The starting design is a nanobody that sits against helices and loops of a bacterial transglutaminase-like superfamily protein, gripping through all three CDR loops and part of its framework. The structures and outcomes below come from a structural model and are plausible but untested predictions.

Target sequence: MKLESENIEAYLAADKIVNWKEPSIYNTARELTAGIPDEIGRARRLYEWVRDEIPHSHDIGTNVLTCIAGDVLKRRTGICFSKSHLLAALLRAIKIPAGFCYQIVPFPLADNQLILHGLNGIYLSSIQKWIRVDARGNTHGIDARFSLDREQLAFPINKAAGQILYDTIYAAPLKRVAERLLKYKTRTELWTDLPKPF

Starting design: QVQLQESGGGLVQPGGSLRLSCAASGSISSLSSLGWYRQPPGKQREWVATIFRNGKTHYADSVKGRFAISRDNAKNTVYLQMNDLKPEDTAVYYCNARGFYSESWGQGTQVTVSS

Predicted structure:
Amino acid sequence: MKLESENIEAYLAADKIVNWKEPSIYNTARELTAGIPDEIGRARRLYEWVRDEIPHSHDIGTNVLTCIAGDVLKRRTGICFSKSHLLAALLRAIKIPAGFCYQIVPFPLADNQLILHGLNGIYLSSIQKWIRVDARGNTHGIDARFSLDREQLAFPINKAAGQILYDTIYAAPLKRVAERLLKYKTRTELWTDLPKPF
Amino acid sequence: QVQLQESGGGLVQPGGSLRLSCAASGSISSLSSLGWYRQPPGKQREWVATIFRNGKTHYADSVKGRFAISRDNAKNTVYLQMNDLKPEDTAVYYCNARGFYSESWGQGTQVTVSS
Repeated sequence: MKLESENIEAYLAADKIVNWKEPSIYNTARELTAGIPDEIGRARRLYEWVRDEIPHSHDIGTNVLTCIAGDVLKRRTGICFSKSHLLAALLRAIKIPAGFCYQIVPFPLADNQLILHGLNGIYLSSIQKWIRVDARGNTHGIDARFSLDREQLAFPINKAAGQILYDTIYAAPLKRVAERLLKYKTRTELWTDLPKPF
Repeated sequence: QVQLQESGGGLVQPGGSLRLSCAASGSISSLSSLGWYRQPPGKQREWVATIFRNGKTHYADSVKGRFAISRDNAKNTVYLQMNDLKPEDTAVYYCNARGFYSESWGQGTQVTVSS
């Protein structure tokens, strides 16, 4: 895994999308991790909460489209990218560095199409290790896990089919992702113009 | 694809209860998610509740705490228990089954909440 920035503070930053200084995000992160003394336990709790308690908009068939972490929390739904924005915001709110990772995976609604999929990188200072986690949601036979030993993401990669797991951990959501999510009013509109592979 | 048929709609007073049922033509145990949607008069269809294969449930804010979704895999049936009904809950209610690549809808059942 490669880091986009050598400065760990870039992975703790707040911005318009990863707006973890908002009281709702800050308070939620503290409430969810209350009574958990260790870093790994806190990170796991936030990961599993986003994975399990924020349903993917496609899975529930809602037309709600979110991008900004605070809006994902308020609306209680998002797609892979916006859920990764919320997870990063919650982690950063408790001083756990978090970034953004991307994959090229099959598009569920069209055979032979590949799309960009978003997930997170997390730095666990207690073990001095970056891990990748995928909070997309464990539906449709998906079994993504928080793991220190064996990475288990939502989508296994078939390289022969042109699928890719990019090795860079970005400090901010990719501009091509953020622009698409902010351009459209509904998930259905976005679904016809998803961010392209790079 | 499974065929879905709703039942249990009707006229109820505000504060009352109804239980909707959705019978599936085949097994629902392998389906990723089952849900309820509603279309109020003159409005777009809106999401109400979803139950996933692993039993996890989610609700729209407007119904949270009043409605409960459940499934009975042995009977191939999905239920929506609706309590403390309000005039705003008046709609045609649709059952939905979603896979990763597919979606099936029922025909709908009318729920009317009127004093």

Numbering is sequential along each chain, not by an antibody scheme. Binder Tyr37, Trp47, Thr50 and Phe52 surround target Ile60, while CDR1 and CDR3 meet at target His140.

## Candidate 1

Binder His58 lies against target Glu53 and Pro55, and binder Arg98 hydrogen-bonds to the backbone of the target's own His58. What follows from changing histidine 58 to lysine and arginine 98 to glutamine?

A large predicted loss, with no reliable placement on the target. Losing either the ring or the arginine could be responsible.

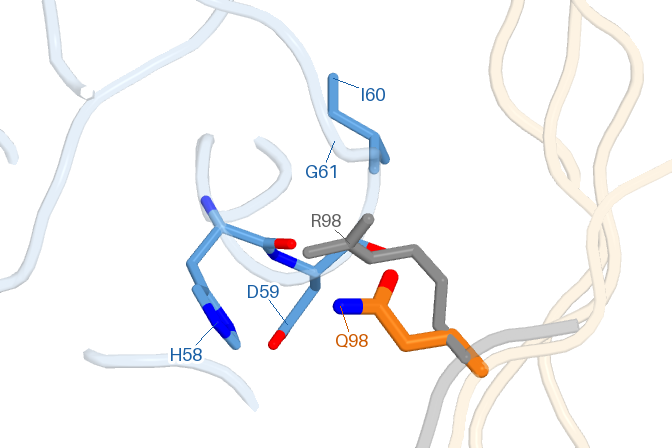
Arginine 98 to glutamine, overlaid on the earlier pose, with the old side chain gray, the new orange and target His58 to Gly61 blue. The close-ups each come from a single predicted structure, whose polar contacts are dashed; the discussion ignores those that don't recur across predictions.

## Candidate 2

Binder Thr50 touches target Ile60, while binder Phe100 and Tyr101 cover target Pro108. How do threonine 50 to valine, phenylalanine 100 to proline and tyrosine 101 to valine fare?

Predicted binding is much weaker, and the pose uncertain. Proline removes an aromatic ring and constrains the backbone, which may contribute.

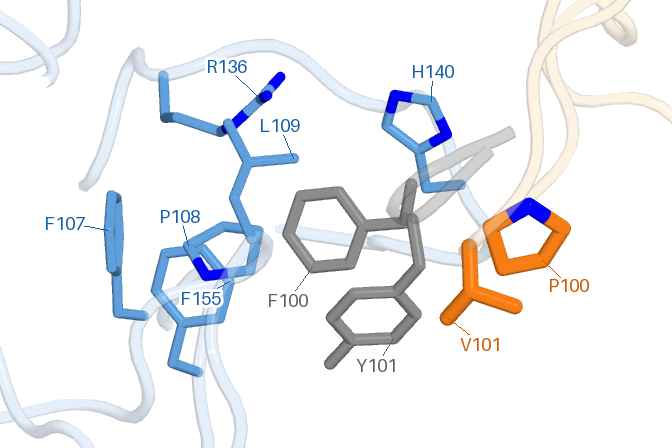
Phenylalanine 100 to proline and tyrosine 101 to valine, overlaid on the earlier pose near target Pro108 and His140.

## Candidate 3

Binder Ser33 hydrogen-bonds to target Asp59's backbone, and binder Thr50 meets target Ile60. What about serine 33 to threonine and threonine 50 to asparagine?

This candidate is predicted to bind more weakly. The asparagine still meets Ile60, and binder His58 gains a bond to target Asp52's backbone, but the new threonine only grazes the target, possibly costing some grip.

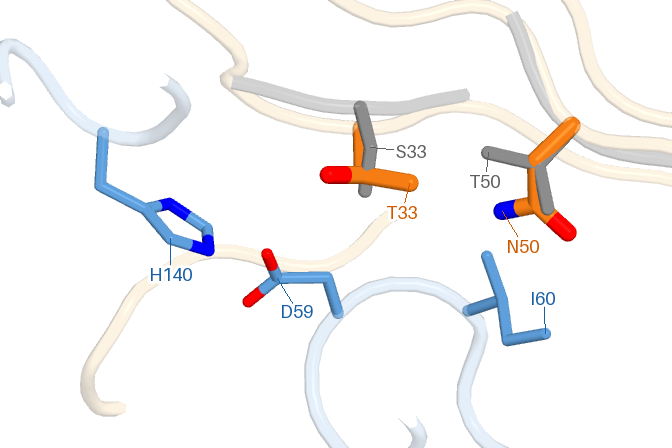
Serine 33 to threonine and threonine 50 to asparagine, beside target Asp59, Ile60 and His140.

## Candidate 4

Binder Ser32 and Phe100 hold target His140, binder His58 meets target Pro55, and binder Tyr101 meets target Pro108. What comes of serine 32 to asparagine, histidine 58 to tyrosine, phenylalanine 100 to proline and tyrosine 101 to isoleucine?

The predicted loss is large, leaving no dependable pose. Disturbing both partners of His140 is one possible cause.

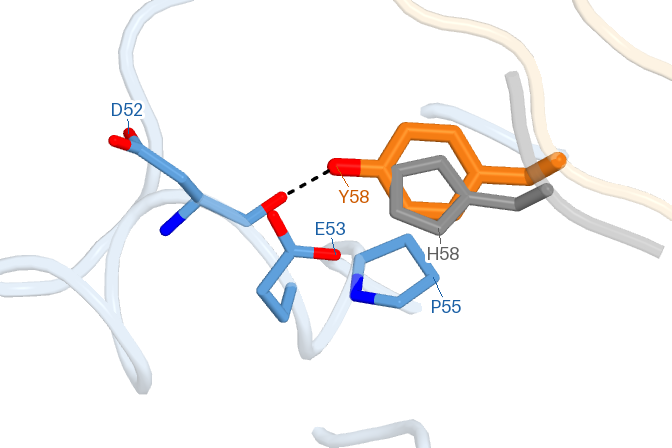
Histidine 58 to tyrosine, near target Asp52, Glu53 and Pro55.

## Candidate 5

Threonine 50 to methionine, histidine 58 to alanine and arginine 98 to serine replace contacts with target Ile60, Pro55 and His58, respectively. How does the binder respond?

It is predicted to bind far more weakly and cannot be placed reliably. Alanine and serine probably lack reach, while methionine may crowd Ile60.

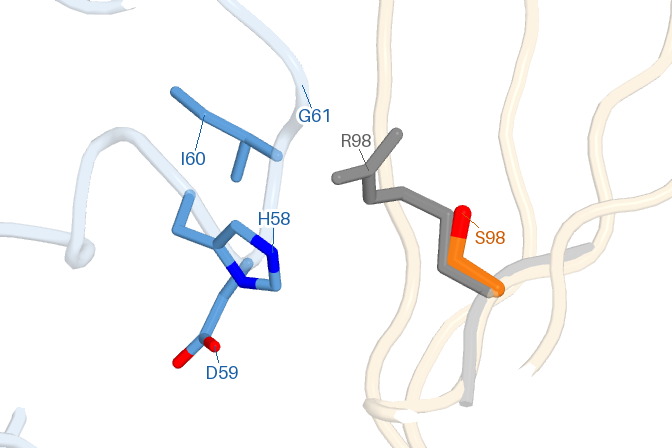
Arginine 98 to serine, overlaid on the earlier pose beside target His58 to Gly61.

## Candidate 6

Binder Gly99 grazes target His140, and binder Tyr101 rests on target Pro108. What do glycine 99 to leucine and tyrosine 101 to tryptophan bring?

A predicted loss, with an unsettled pose. The added hydrophobic bulk may fit poorly, though neither edit is isolated.

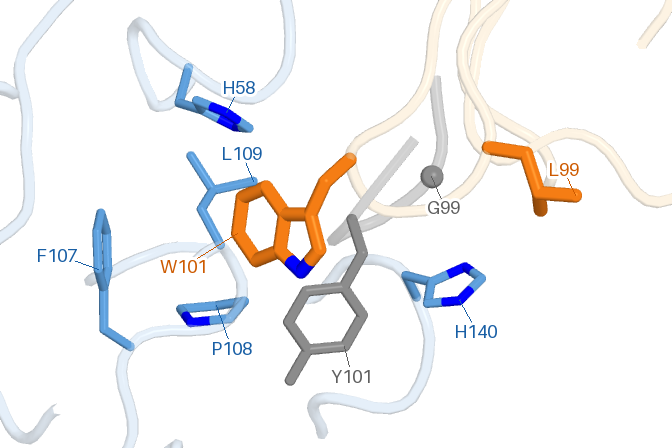
Glycine 99 to leucine and tyrosine 101 to tryptophan, near target Pro108, Leu109 and His140.

## Candidate 7

Binder Ser32 and Phe100 contact target His140, and binder Lys56 forms a salt bridge with target Glu53. What follows serine 32 to asparagine, lysine 56 to tyrosine and phenylalanine 100 to serine?

Predicted binding weakens sharply, so the start remains the running best. No trustworthy pose emerges, plausibly because a charge pair and aromatic packing vanish together.

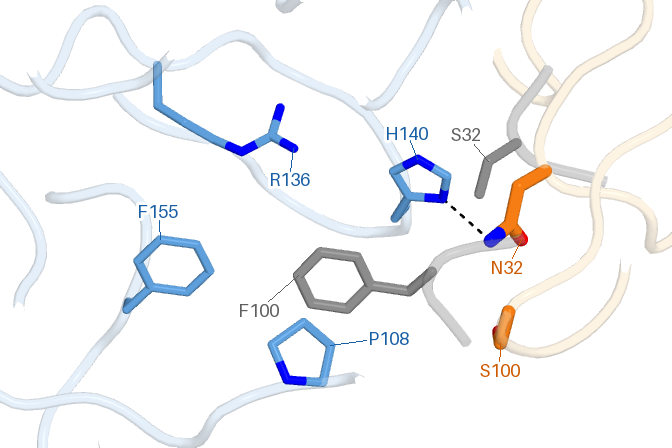
Serine 32 to asparagine and phenylalanine 100 to serine, near target Pro108, His140 and Phe155.

## Candidate 8

Binder Ser32 bonds to both the backbone and side chain of target His140, and binder His58 covers target Glu53 and Pro55. How do serine 32 to aspartate and histidine 58 to phenylalanine fare?

They give a predicted gain and become part of the running best. Aspartate keeps only the side-chain bond, and phenylalanine keeps the same neighbors. A carboxylate may suit His140 better, but the contacts alone do not explain the gain.

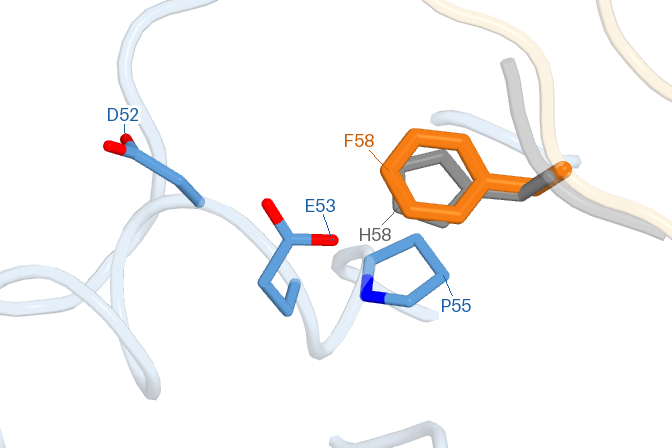
Histidine 58 to phenylalanine, beside target Asp52, Glu53 and Pro55.

## Candidate 9

Binder Arg53 and Thr57 make no lasting contact. Binder Phe100 touches target Pro108, His140 and Phe155, with binder Tyr101 also on Pro108. What about arginine 53 to serine, threonine 57 to isoleucine, phenylalanine 100 to tryptophan and tyrosine 101 to isoleucine?

The candidate is predicted to bind more tightly, and all four edits carry forward. Tryptophan spans target Pro108, His140 and Ile142, and isoleucine 101 adds target Leu109, so broader nonpolar packing may help. Binder positions 53 and 57 still lack steady contacts. Binder Asn54 gains a bond to target Asn138's backbone, while binder Ser33 loses its own, suggesting that bond is dispensable.

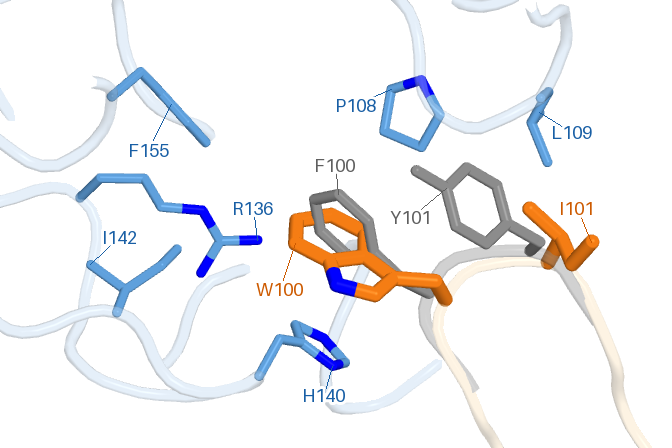
Phenylalanine 100 to tryptophan and tyrosine 101 to isoleucine, near target Pro108, Leu109, His140 and Ile142.

## Candidate 10

Binder Arg98 bonds to target His58's backbone but lies near the positive target Arg187, and binder Trp100 covers target Pro108, His140 and Ile142. What happens with arginine 98 to phenylalanine and tryptophan 100 to phenylalanine?

A large predicted loss follows, without a credible pose. Earlier designs docked with phenylalanine at 100, so losing the arginine is the likelier cause.

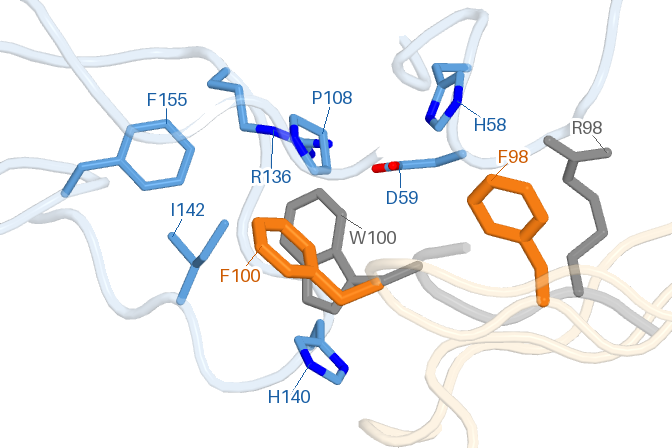
Arginine 98 to phenylalanine and tryptophan 100 to phenylalanine, near target His58, Pro108 and His140.

## Candidate 11

Binder Phe58 touches target Glu53 and Pro55, binder Gly99 skims target His140, and binder Ile101 meets target Pro108 and Leu109. Where do phenylalanine 58 to histidine, glycine 99 to glutamine and isoleucine 101 to tyrosine lead?

To a predicted gain and a new running best. Contacts at binder positions 58 and 99 are unchanged, but tyrosine adds packing against target His58, which also gains a bond from binder Trp100's backbone. Binder Arg98 leaves target Gly61 and Arg187, and binder Asn54 loses its bond. A better-seated CDR3 with less charge repulsion may explain the result.

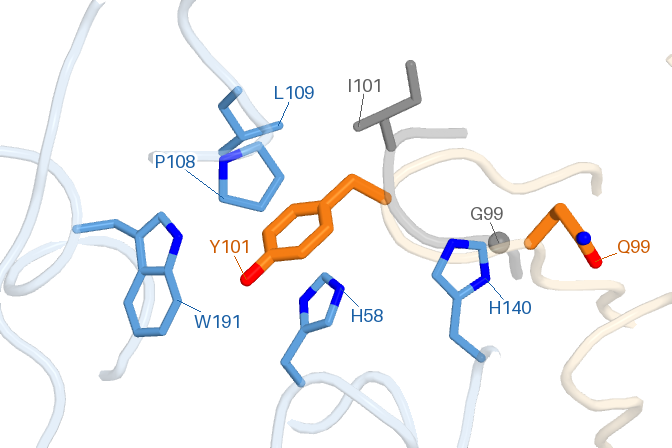
Glycine 99 to glutamine and isoleucine 101 to tyrosine, near target His58, Pro108, Leu109 and His140.

## Candidate 12

Binder Asp32 bonds to target His140, and binder Tyr101 touches target His58, Pro108 and Leu109. What do aspartate 32 to isoleucine and tyrosine 101 to phenylalanine do?

Predicted binding weakens. Isoleucine shifts to target Asp59 and Thr139, phenylalanine keeps only Pro108, and binder Trp100 loses its backbone bond and His140 packing. New hydrogen bonds from binder positions 32, 33 and 53 apparently cannot compensate, suggesting the removed polar groups help align the loops.

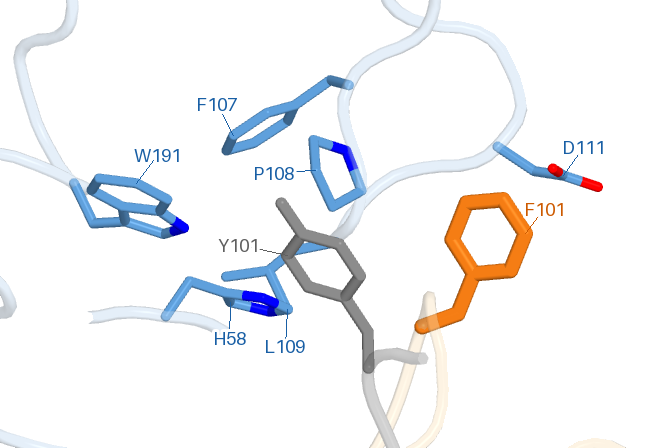
Tyrosine 101 to phenylalanine, near target His58, Pro108 and Leu109.

## Candidate 13

Binder Phe52 covers target Asp59, Ile60 and Thr139, binder Tyr59 brushes target Arg76, and binder Arg98 bonds to target His58. How do phenylalanine 52 to proline, tyrosine 59 to arginine and arginine 98 to glutamate fare?

The predicted loss is large and the placement unreliable. Proline probably sacrifices central packing, and glutamate cannot donate arginine's hydrogen bond.

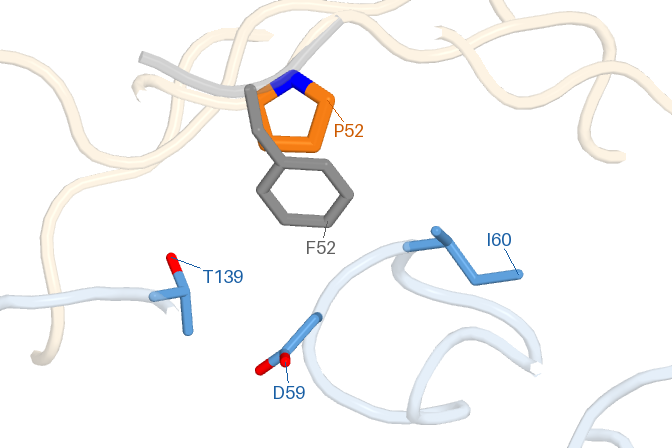
Phenylalanine 52 to proline, overlaid on the earlier pose beside target Asp59, Ile60 and Thr139.

## Candidate 14

Binder Thr50 touches target Ile60, and binder Lys56 pairs with target Glu53. What results from threonine 50 to proline and lysine 56 to leucine?

Much weaker binding is predicted. Proline still touches Ile60 and leucine meets target Asp52, but the salt bridge disappears, as do CDR3's hydrogen bonds to target His58. These losses likely outweigh new contacts with target Thr62 and Asn138.

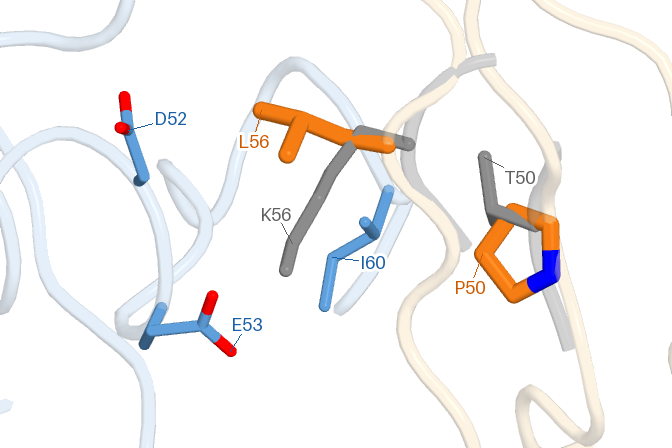
Threonine 50 to proline and lysine 56 to leucine, near target Asp52, Glu53 and Ile60.

## Candidate 15

Binder Thr50 sits against target Ile60, and binder His58 against target Glu53 and Pro55. What about threonine 50 to methionine and histidine 58 to tryptophan?

They bring a large predicted loss and no settled pose. Either larger side chain may overfill its space.

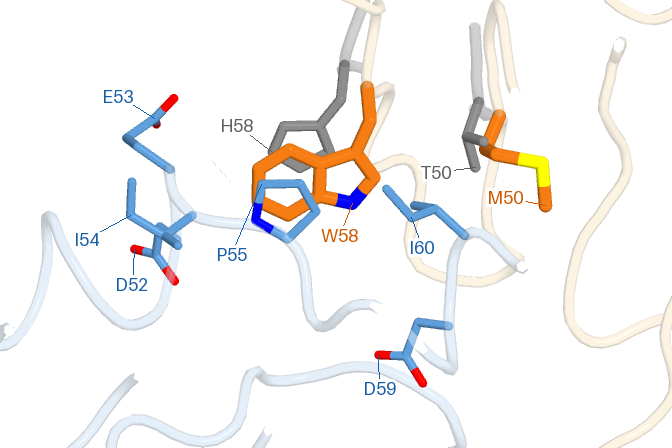
Threonine 50 to methionine and histidine 58 to tryptophan, near target Glu53, Pro55 and Ile60.

## What the predictions favor

Candidate 11 is the overall best, with a confidently modelled interface and a large predicted gain over the start. It carries serine 32 to aspartate, arginine 53 to serine, threonine 57 to isoleucine, glycine 99 to glutamine and phenylalanine 100 to tryptophan.

Final design: QVQLQESGGGLVQPGGSLRLSCAASGSISSLDSLGWYRQPPGKQREWVATIFSNGKIHYADSVKGRFAISRDNAKNTVYLQMNDLKPEDTAVYYCNARQWYSESWGQGTQVTVSS

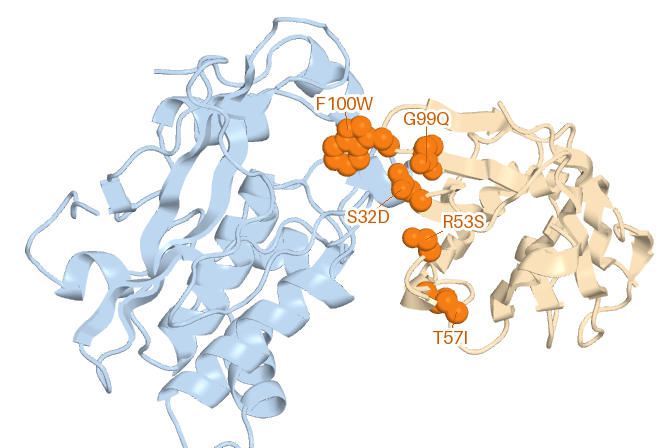
The final complex, with the target pale blue, the binder pale orange and side chains that differ from the start as orange spheres.

Edits always came in groups, so individual preferences are inferred. Around target Ile60, the predictions favor keeping binder Tyr37, Trp47 and Phe52 aromatic, with a compact threonine at 50. Binder Lys56 and Asp61 supply opposite charges to target Glu53 and Arg76, and histidine or phenylalanine at binder position 58 covers target Pro55.

Target His140 appears to suit binder Asp32 alongside the broad ring of binder Trp100. Binder Tyr101 spans target His58, Pro108 and Leu109, while binder Arg98 donates a hydrogen bond to the target backbone. The predictions argue against replacing binder Arg98 or Lys56, enlarging position 50, shrinking position 100, or putting proline at 50, 52 or 100.